# Editing a nanobody against a phage connector protein

The target was the phage gp6-like head-tail connector protein.

Target sequence: MKANELTPEYIADYLKIDDPEESDFKDIEIFHSAAIDYIKNQTGIDDQKINSSDDLTVAILVLVEDMYDNRRMYVDNQNMNRVVENIIYQYSENLI

Starting nanobody, numbered sequentially along the chain: DVQLVESGGGLVQPGGSLRLSCAASGFIDHIRVMGWFRQAPGKEREFIGAIFLRRGYAFYAVSEKGRFTISRDNSKNTLYLQMNSLRPEDTAVYYCAALVLLSERGILLIYWGQGTLVTVSS

Backbone model:
């Protein structure tokens, strides 16, 4: 499965969200976009390469999972943009 | 550091089966994904599939639908690749990989094994 084939519904199923609501899909779309931007900024890879690579899809899913699992730390502050910025800033030297 | 050691490669006839193993050791508590890649001579590295350890989700590349199965023995930190109905085009060096996420630092690291050669030939 390529990165551009990751639908919000697919990601919700991957995260095992029961009866996902509109707010869950909104969060997923934010995290998905942030994961892609992170990979592009850290590697210099463009959208065409990301969308043609299954192994980069694994990296995207791991990043989305981490943002989702940690979202509670920042949701009470209602600062979703800051959650995304902090995660992207902290991410790794050794991408796939 | 994570160390990955593949085993189980060798010569197999077309139509045969082979099971590869990958033993993980060292700094394994932060591994989030374990997976398999292969590289045939003169070709780019090809993703086969992976297991996401938190949710137990298995993710496969489309190209070998149904012939390869990835599994894990949690108690032994061992990843398996079961390969069935092997064909000469499956000849490649097979690599195990582990993806580590250091959440406090937001650092994503990938570790590779040395690879194990699989040859499918009459």
């Amino acid at each position: 499965m390529k990165a551009n084939e990751l639908t919000p519904e697919y990601i919700a199923d991957y995260l095992k969200i029961d009866d996902p609501e509109e707010s869950d899909f909104k969060d997923i779309e934010i995290f998905h976009s942030a994961a892609i931007d992170y990979i592009k900024n850290q590697t210099g890879i463009d959208d065409q390469k990301i969308n043609s690579s299954d192994d980069l899809t694994v990296a995207i899913l791991v990043l989305v999972e981490d943002m989702y699992d940690n979202r509670r730390m920042y949701v009470d502050n209602q600062n979703m943009n800051r959650v995304v910025e902090n995660i992207i800033y902290q991410y790794s030297e050794n991408l796939i | 550091d994570v160390q990955l050691v593949e085993s189980g490669g060798g010569l197999v006839q077309p139509g045969g089966s082979l099971r590869l193993s990958c033993a993980a050791s060292g700094f394994i508590d932060h591994i989030r994904v374990m997976g398999w890649f292969r590289q045939a001579p003169g070709k780019e590295r090809e993703f086969i599939g992976a297991i996401f350890l938190r949710r137990g989700y298995a993710f496969y590349a489309v190209s070998e639908k149904g012939r390869f199965t990835i599994s894990r023995d949690n108690s032994k930190n061992t990843l398996y690749l079961q390969m069935n109905s092997l064909r000469p085009e499956d000849t490649a060096v097979y690599y195990c990989a582990a993806l580590v996420l250091l959440s406090e630092r937001g650092i994503l690291l990938i570790y590779w094994g040395q690879g194990t050669l699989v040859t499918v030939s009459s």

All structures and binding effects described here were computed, not measured.

## Round 1: L108T

Leu108, in the binder's CDR3 loop, rested against target Leu63. L108T versus the parent sequence was a tie in predicted binding, and the edit was dropped. Thr108 found no steady partner and the pose shifted. Some packing was lost elsewhere, perhaps offset by a new salt bridge from binder Arg54 to target Asp66.

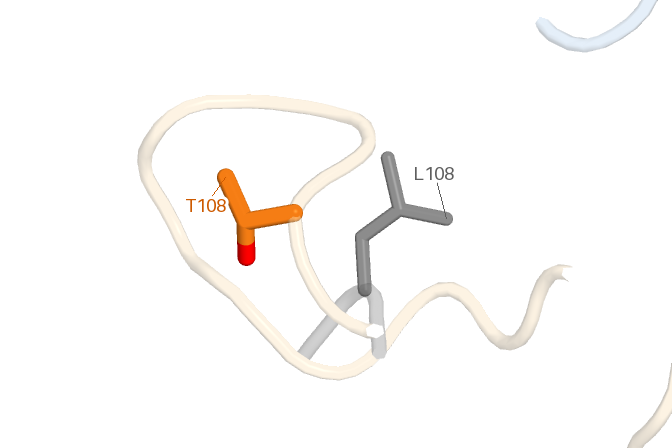
L108T, with the old side chain gray and the new one orange; target residues, blue in other close-ups, are too distant to appear. Dashes in these pictures mark polar contacts in a single prediction; some don't hold up in repeat predictions, and the text doesn't count them.

## Round 2: R55Q

Arg55 in CDR2 formed salt bridges with target Glu65 and Asp69 and hydrogen-bonded to the backbone of Leu15. Versus the parent sequence, the R55Q variant was predicted to be an equally good binder, and it was not kept. In a shifted pose, Gln55 lay against target Tyr14 and hydrogen-bonded to Glu65, suggesting that a neutral polar group could stand in for the charge.

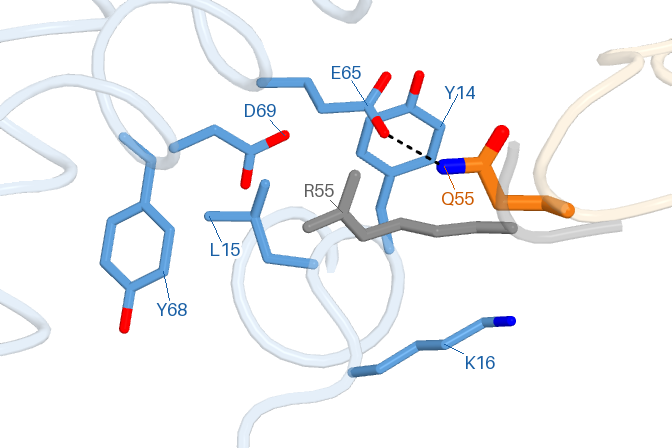
R55Q near target Tyr14, Leu15, Glu65 and Asp69.

## Round 3: R32T

Arg32 in CDR1 leaned on target Val62 and formed a salt bridge with Asp66. Under R32T, predicted binding was far worse, so the parent sequence stayed. No reliable pose emerged. Threonine probably lacked both the reach and the charge to engage this acidic patch.

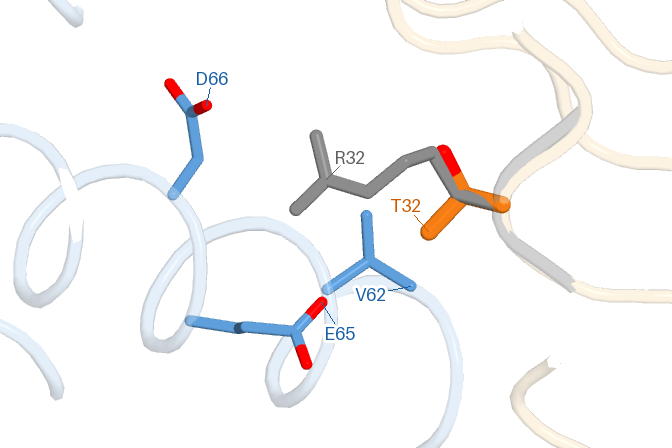
R32T near target Val62, Glu65 and Asp66.

## Round 4: R32K+L108I+I110L

Binder Arg32 contacted target Val62 and Asp66, binder Leu108 met target Leu63, and binder Ile110 had no steady partner. The variant looked like a far worse binder in the prediction and was discarded. It could not be placed with confidence. Lysine kept the charge but lost arginine's broad hydrogen-bonding group, a possible cause that these combined edits did not isolate.

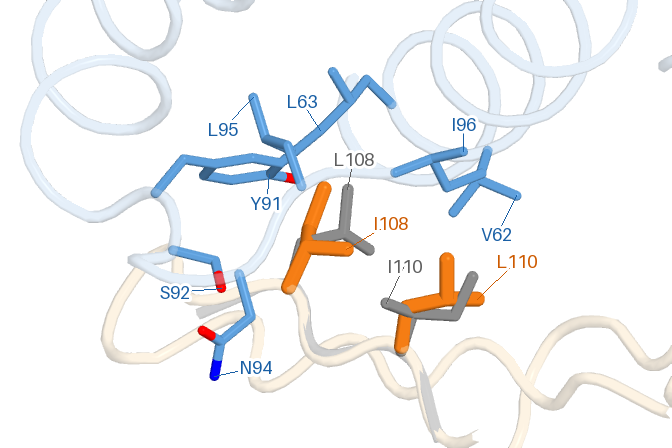
L108I+I110L near target Val62, Leu63, Tyr91 and Ile96.

## Round 5: I107Y

Ile107 in CDR3 made no lasting contact with the target. I107Y against the parent sequence came out as a computed tie and was set aside. Tyr107 was likewise unengaged, so its ring apparently had nothing to add.

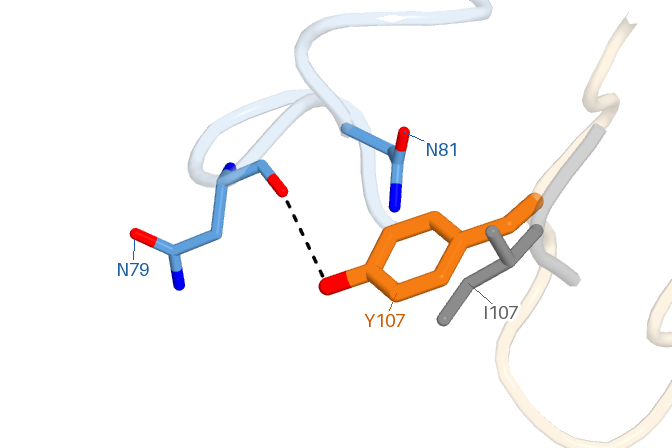
I107Y near target Asn79 and Asn81.

## Round 6: L109W

Leu109 in CDR3 also lacked a steady partner. Versus the parent sequence, the L109W variant was expected to bind about equally well, and it was not adopted. The pose moved, but Trp109 settled on no target surface, which probably left its extra bulk unused.

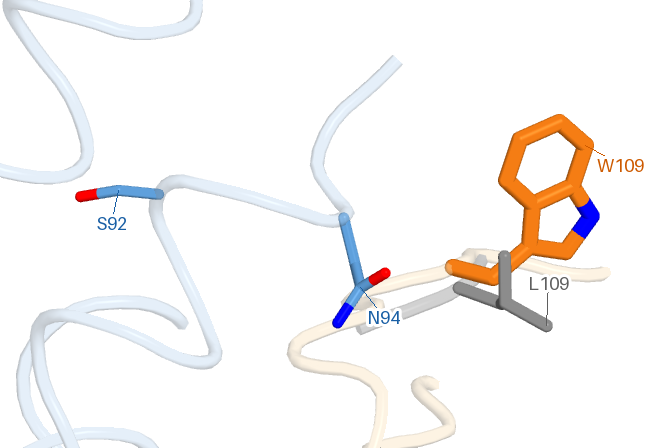
L109W near target Ser92 and Asn94.

## Round 7: D29S+F52L+I107N

Phe52 in CDR2 sat among target Tyr14, Val58, Leu61 and Val62, while binder Asp29 and Ile107 had no stable contacts. Under these edits, modelled binding was essentially unaffected, and the parent sequence stayed.

Leu52 covered the same hydrophobic patch, suggesting that a ring was unnecessary. Ser29 remained free, and Asn107 hydrogen-bonded to the backbone of target Asn94, while binder Arg55 and Ser103 lost hydrogen bonds.

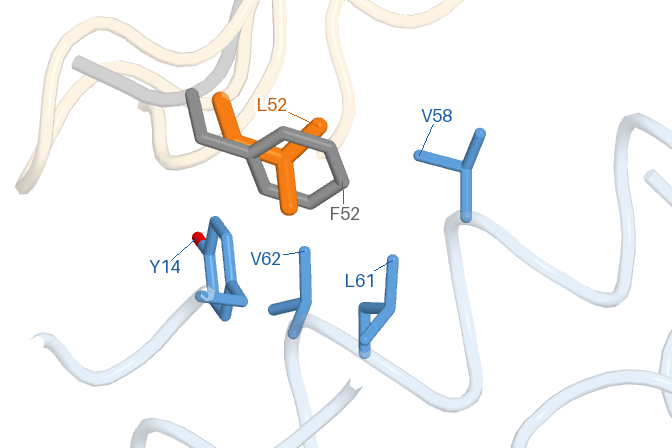
F52L among target Tyr14, Val58, Leu61 and Val62.

## Round 8: L108I

Binder Leu108 lay against target Leu63. The L108I variant looked like a better binder in the prediction and became the parent sequence. Ile108 touched the same residue, so the contacts did not explain the gain. The result did point to R32K or I110L as the likelier problem in round 4.

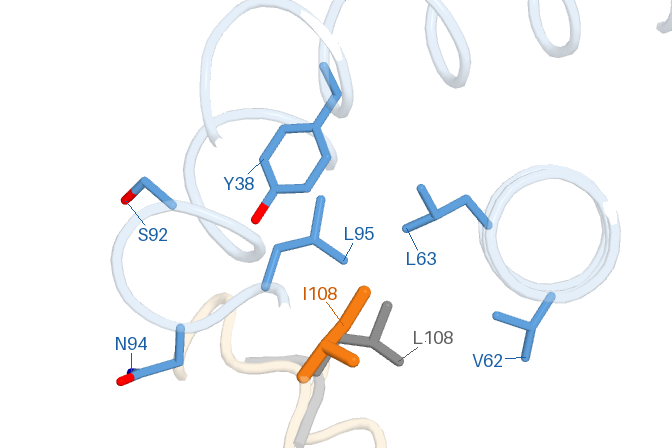
L108I near target Tyr38, Val62, Leu63 and Leu95.

## Round 9: I110E

Ile110 in CDR3 had no steady hold on the target. I110E versus the parent sequence gave a large predicted advantage to the parent, which was retained. The variant had no dependable pose, and lost contacts could not account for that. Glutamate may have disturbed the loop or been repelled by the acidic target.

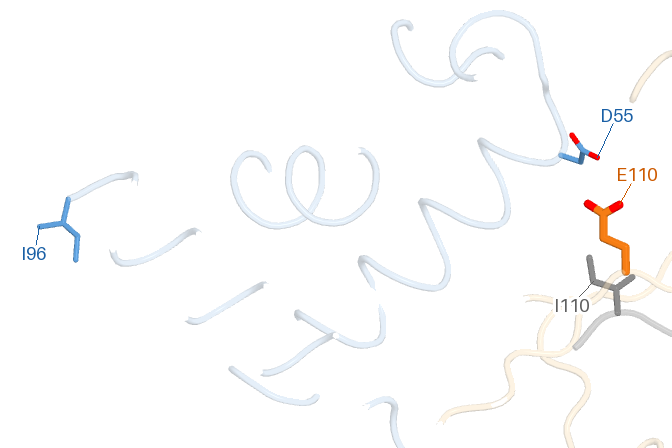
I110E near target Asp55 and Ile96.

## Round 10: R32G

Binder Arg32 now formed salt bridges with target Glu65 and Asp66 while resting on Val62. Versus the parent sequence, the R32G variant was predicted to be much the weaker binder and was dropped. No convincing complex formed. As with threonine, losing the long, charged side chain was the likely cause.

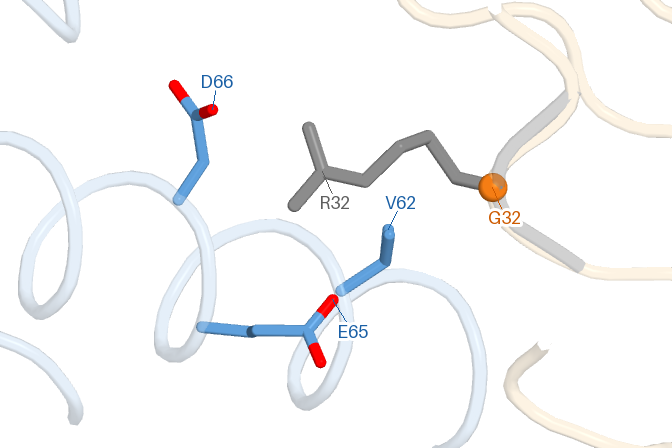
R32G near target Val62, Glu65 and Asp66.

## Round 11: R32S+F52W+R55E

Binder Arg32 and Arg55 together engaged target Glu65, Asp66 and Asp69, and binder Phe52 filled the patch around target Leu61. Under these edits, computed binding was far worse, and none was kept. The pose was uncertain. Removing positive charges and adding an acid probably suited this surface poorly, although tryptophan could also have crowded the patch.

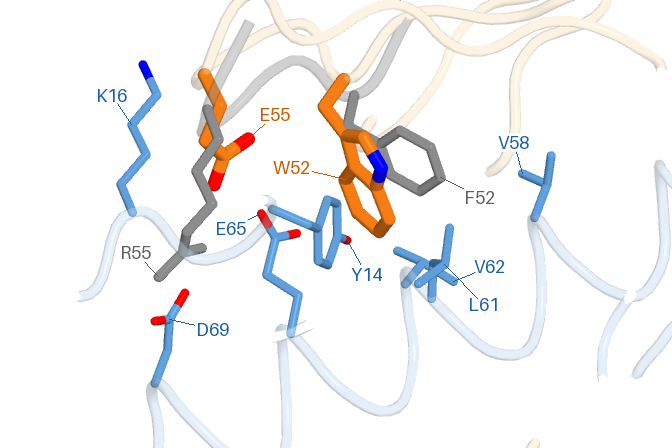
F52W+R55E near target Tyr14, Leu61, Glu65 and Asp69.

## Round 12: L101F+G106V

In CDR3, Leu101 lay against target Asp66 and Gly106 grazed target Tyr38. As modelled, the variant looked like a far worse binder than the parent sequence and was discarded. Its contacts could not be assigned reliably. Either larger side chain might have kept the loop from fitting.

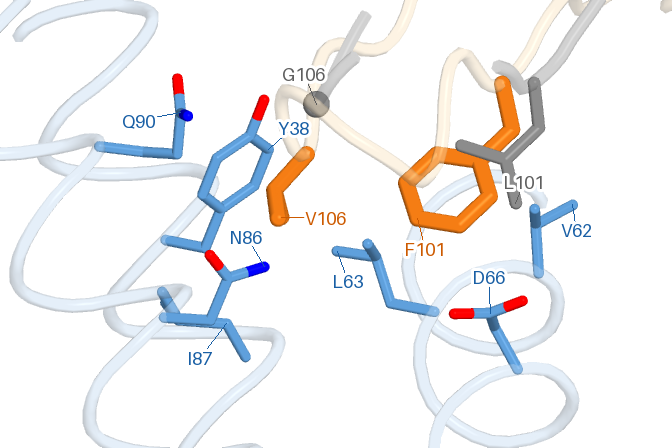
L101F+G106V near target Tyr38, Leu63, Asp66 and Gln90.

## Round 13: R54A+R55Y+L101I

Binder Arg54 and Arg55 both contacted target Glu65 and Asp69, and binder Leu101 touched target Asp66. In predicted binding, the advantage went heavily to the parent sequence, which stayed. No trustworthy pose was found. Since Gln55 had been tolerated, losing Arg54 or both charges at once was a plausible cause, but Tyr55 and Ile101 could not be cleared.

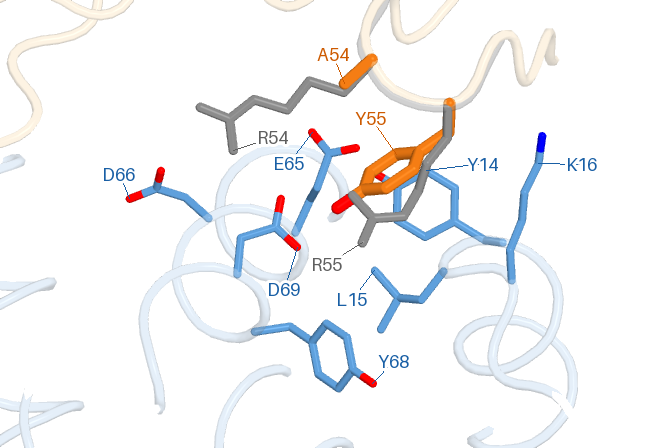
R54A+R55Y near target Tyr14, Glu65, Asp66 and Asp69.

## Round 14: L102N+L109W

In CDR3, Leu102 had no steady partner and Leu109 only brushed target Asn94. Versus the parent sequence, this variant was predicted to be the stronger binder, and both edits were carried forward.

Asn102 lightly touched target Tyr91, and Trp109 skimmed target Asp55 and Val58. The benefit may have been indirect: binder Ile107 now packed against target Ala59 and Leu63, and binder Arg54 gained a salt bridge to target Asp66. L109W alone had tied on an earlier parent, so neither edit could take sole credit.

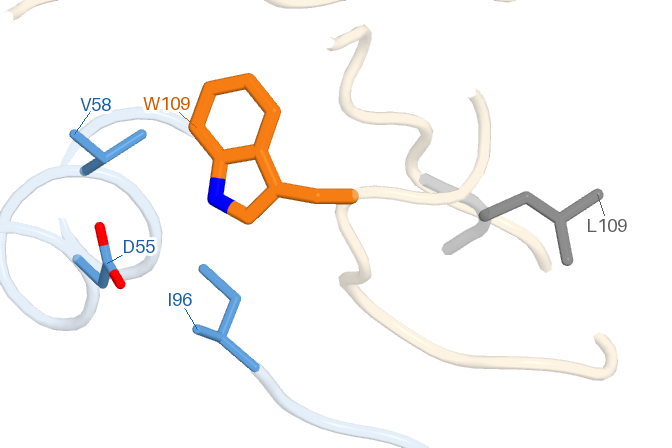
L109W near target Asp55, Val58 and Ile96.

## Round 15: V33A+W109F

Val33 in CDR1 sat against target Val58 and Val62, while binder Trp109 grazed target Asp55 and Val58. Under V33A+W109F, predicted binding was worse, and the parent sequence stayed. Ala33 scarcely reached the valines, Phe109 had no steady contact, and the shifted pose lost the Ile107 and Arg54 contacts gained in round 14. Bulk at one or both positions probably supported that arrangement.

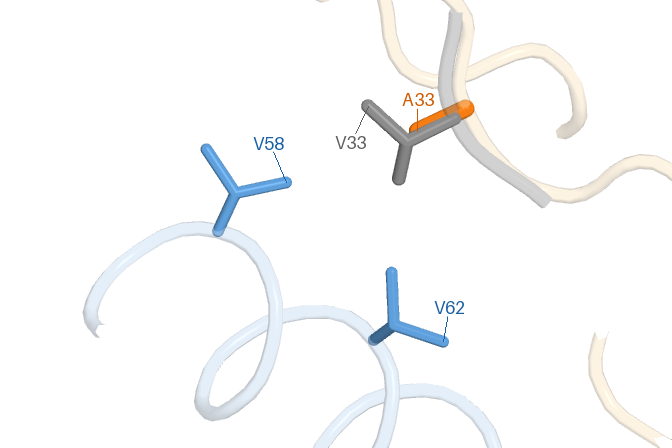
V33A near target Val58 and Val62.

## Round 16: F52L+Y57H+F59L

In CDR2, Phe52 occupied the patch around target Leu61, Tyr57 met target Tyr10 and Tyr14, and Phe59 touched target Met1, Thr57 and Val58. The variant looked like a better binder in the prediction and became the parent sequence.

Leu52 kept the patch, His57 preserved a hydrogen bond to target Tyr10 and packing against Tyr14, and Leu59 retained only target Met1. In the framework, Tyr60 gained a backbone hydrogen bond with target Met1, and Ala61 reached target Asp54. The smaller side chains may together have let this strand approach more closely.

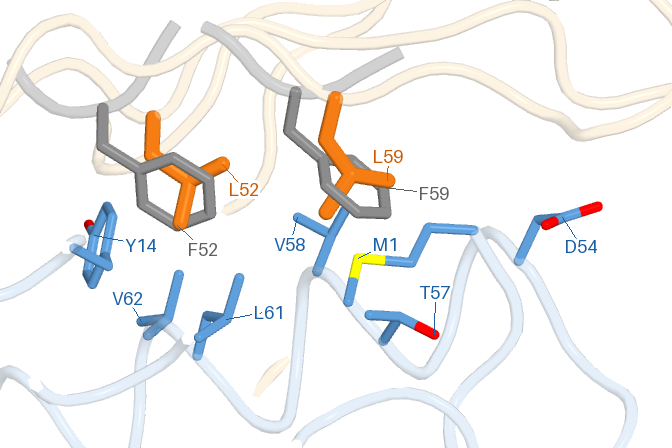
F52L+F59L near target Met1, Tyr14, Val58 and Leu61.

## Round 17: H57K+L59F

Binder His57 hydrogen-bonded to target Tyr10 and lay against Tyr14, while binder Leu59 touched target Met1. H57K+L59F versus the parent sequence gave the predicted advantage to the parent, which was kept. Lys57 still reached target Tyr14 but lost the hydrogen bond, and Phe59 moved onto target Tyr10, Tyr14 and Leu61. That packing apparently did not repay the lost bond or the lost Met1 contact.

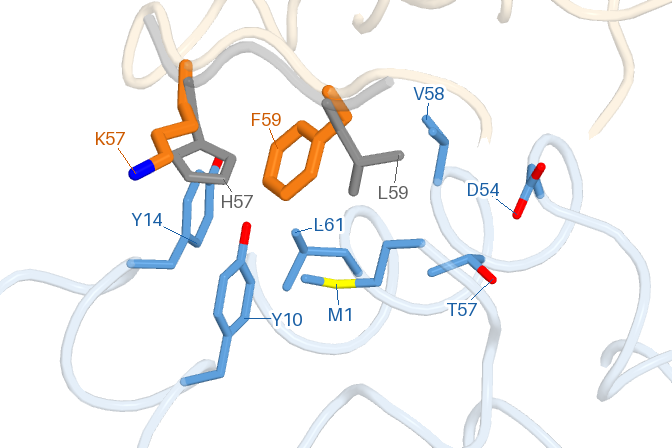
H57K+L59F near target Met1, Tyr10, Tyr14 and Leu61.

## Round 18: G106H+I107H

Binder Gly106 brushed target Tyr38, Gln42 and Tyr91. Binder Ile107 nestled among target Tyr38, Ala59, Val62 and Leu63, with a backbone hydrogen bond to Gln42. Versus the parent sequence, the variant was predicted to be a far weaker binder and was dropped.

His106 hydrogen-bonded to target Gln90 and Ser92, but His107 only grazed target Tyr91 and Ser92. The new polar contacts probably could not replace the hydrophobic packing, though either edit might have displaced the loop.

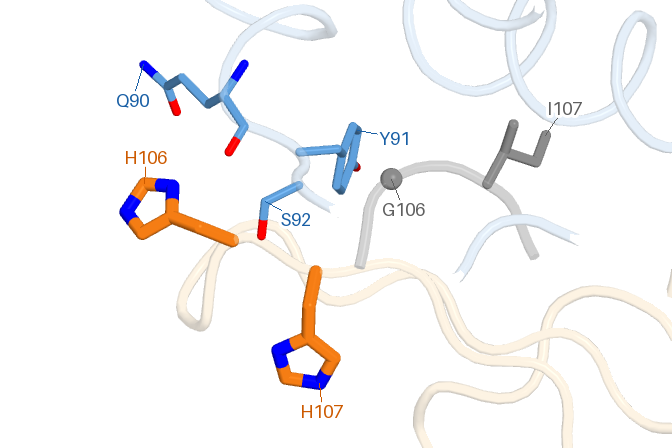
G106H+I107H near target Gln90, Tyr91 and Ser92.

## The final design

The best design came from round 16 and carried F52L+Y57H+F59L+L102N+L108I+L109W. It was predicted to bind far better than the starting nanobody, with moderate confidence in the modelled interface.

Final sequence: DVQLVESGGGLVQPGGSLRLSCAASGFIDHIRVMGWFRQAPGKEREFIGAILLRRGHALYAVSEKGRFTISRDNSKNTLYLQMNSLRPEDTAVYYCAALVLNSERGIIWIYWGQGTLVTVSS

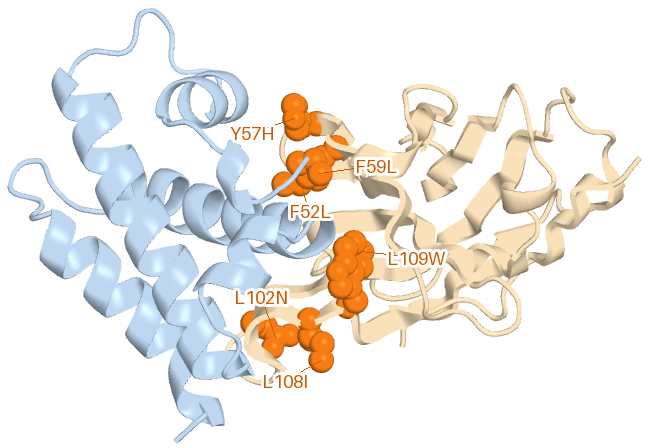
The final complex, with the target pale blue, the binder pale orange and the side chains changed from the start as orange spheres.

## What this target wanted from a binder

The predictions favored positive charge facing target Glu65, Asp66 and Asp69, supplied by binder Arg32, Arg54 and Arg55. Every variant lacking Arg32 fared far worse, whereas position 55 tolerated glutamine.

They also favored medium-sized hydrophobic side chains along the target helix from Val58 to Leu63: binder Val33, Leu52, Leu101 and Ile107, supported by framework Phe47. Isoleucine beat leucine at binder position 108. Toward the target's N-terminus, binder Leu52, a hydrogen-bonding His57 and Leu59 were favored as a set, as were Asn102 and Trp109 in CDR3.

The binder changes to avoid were replacing Arg32 and placing glutamate at 110. Judged only in combinations, the predictions also disfavored removing Arg54 and Arg55, enlarging Gly106, shrinking Val33 and Trp109, and pairing Lys57 with Phe59.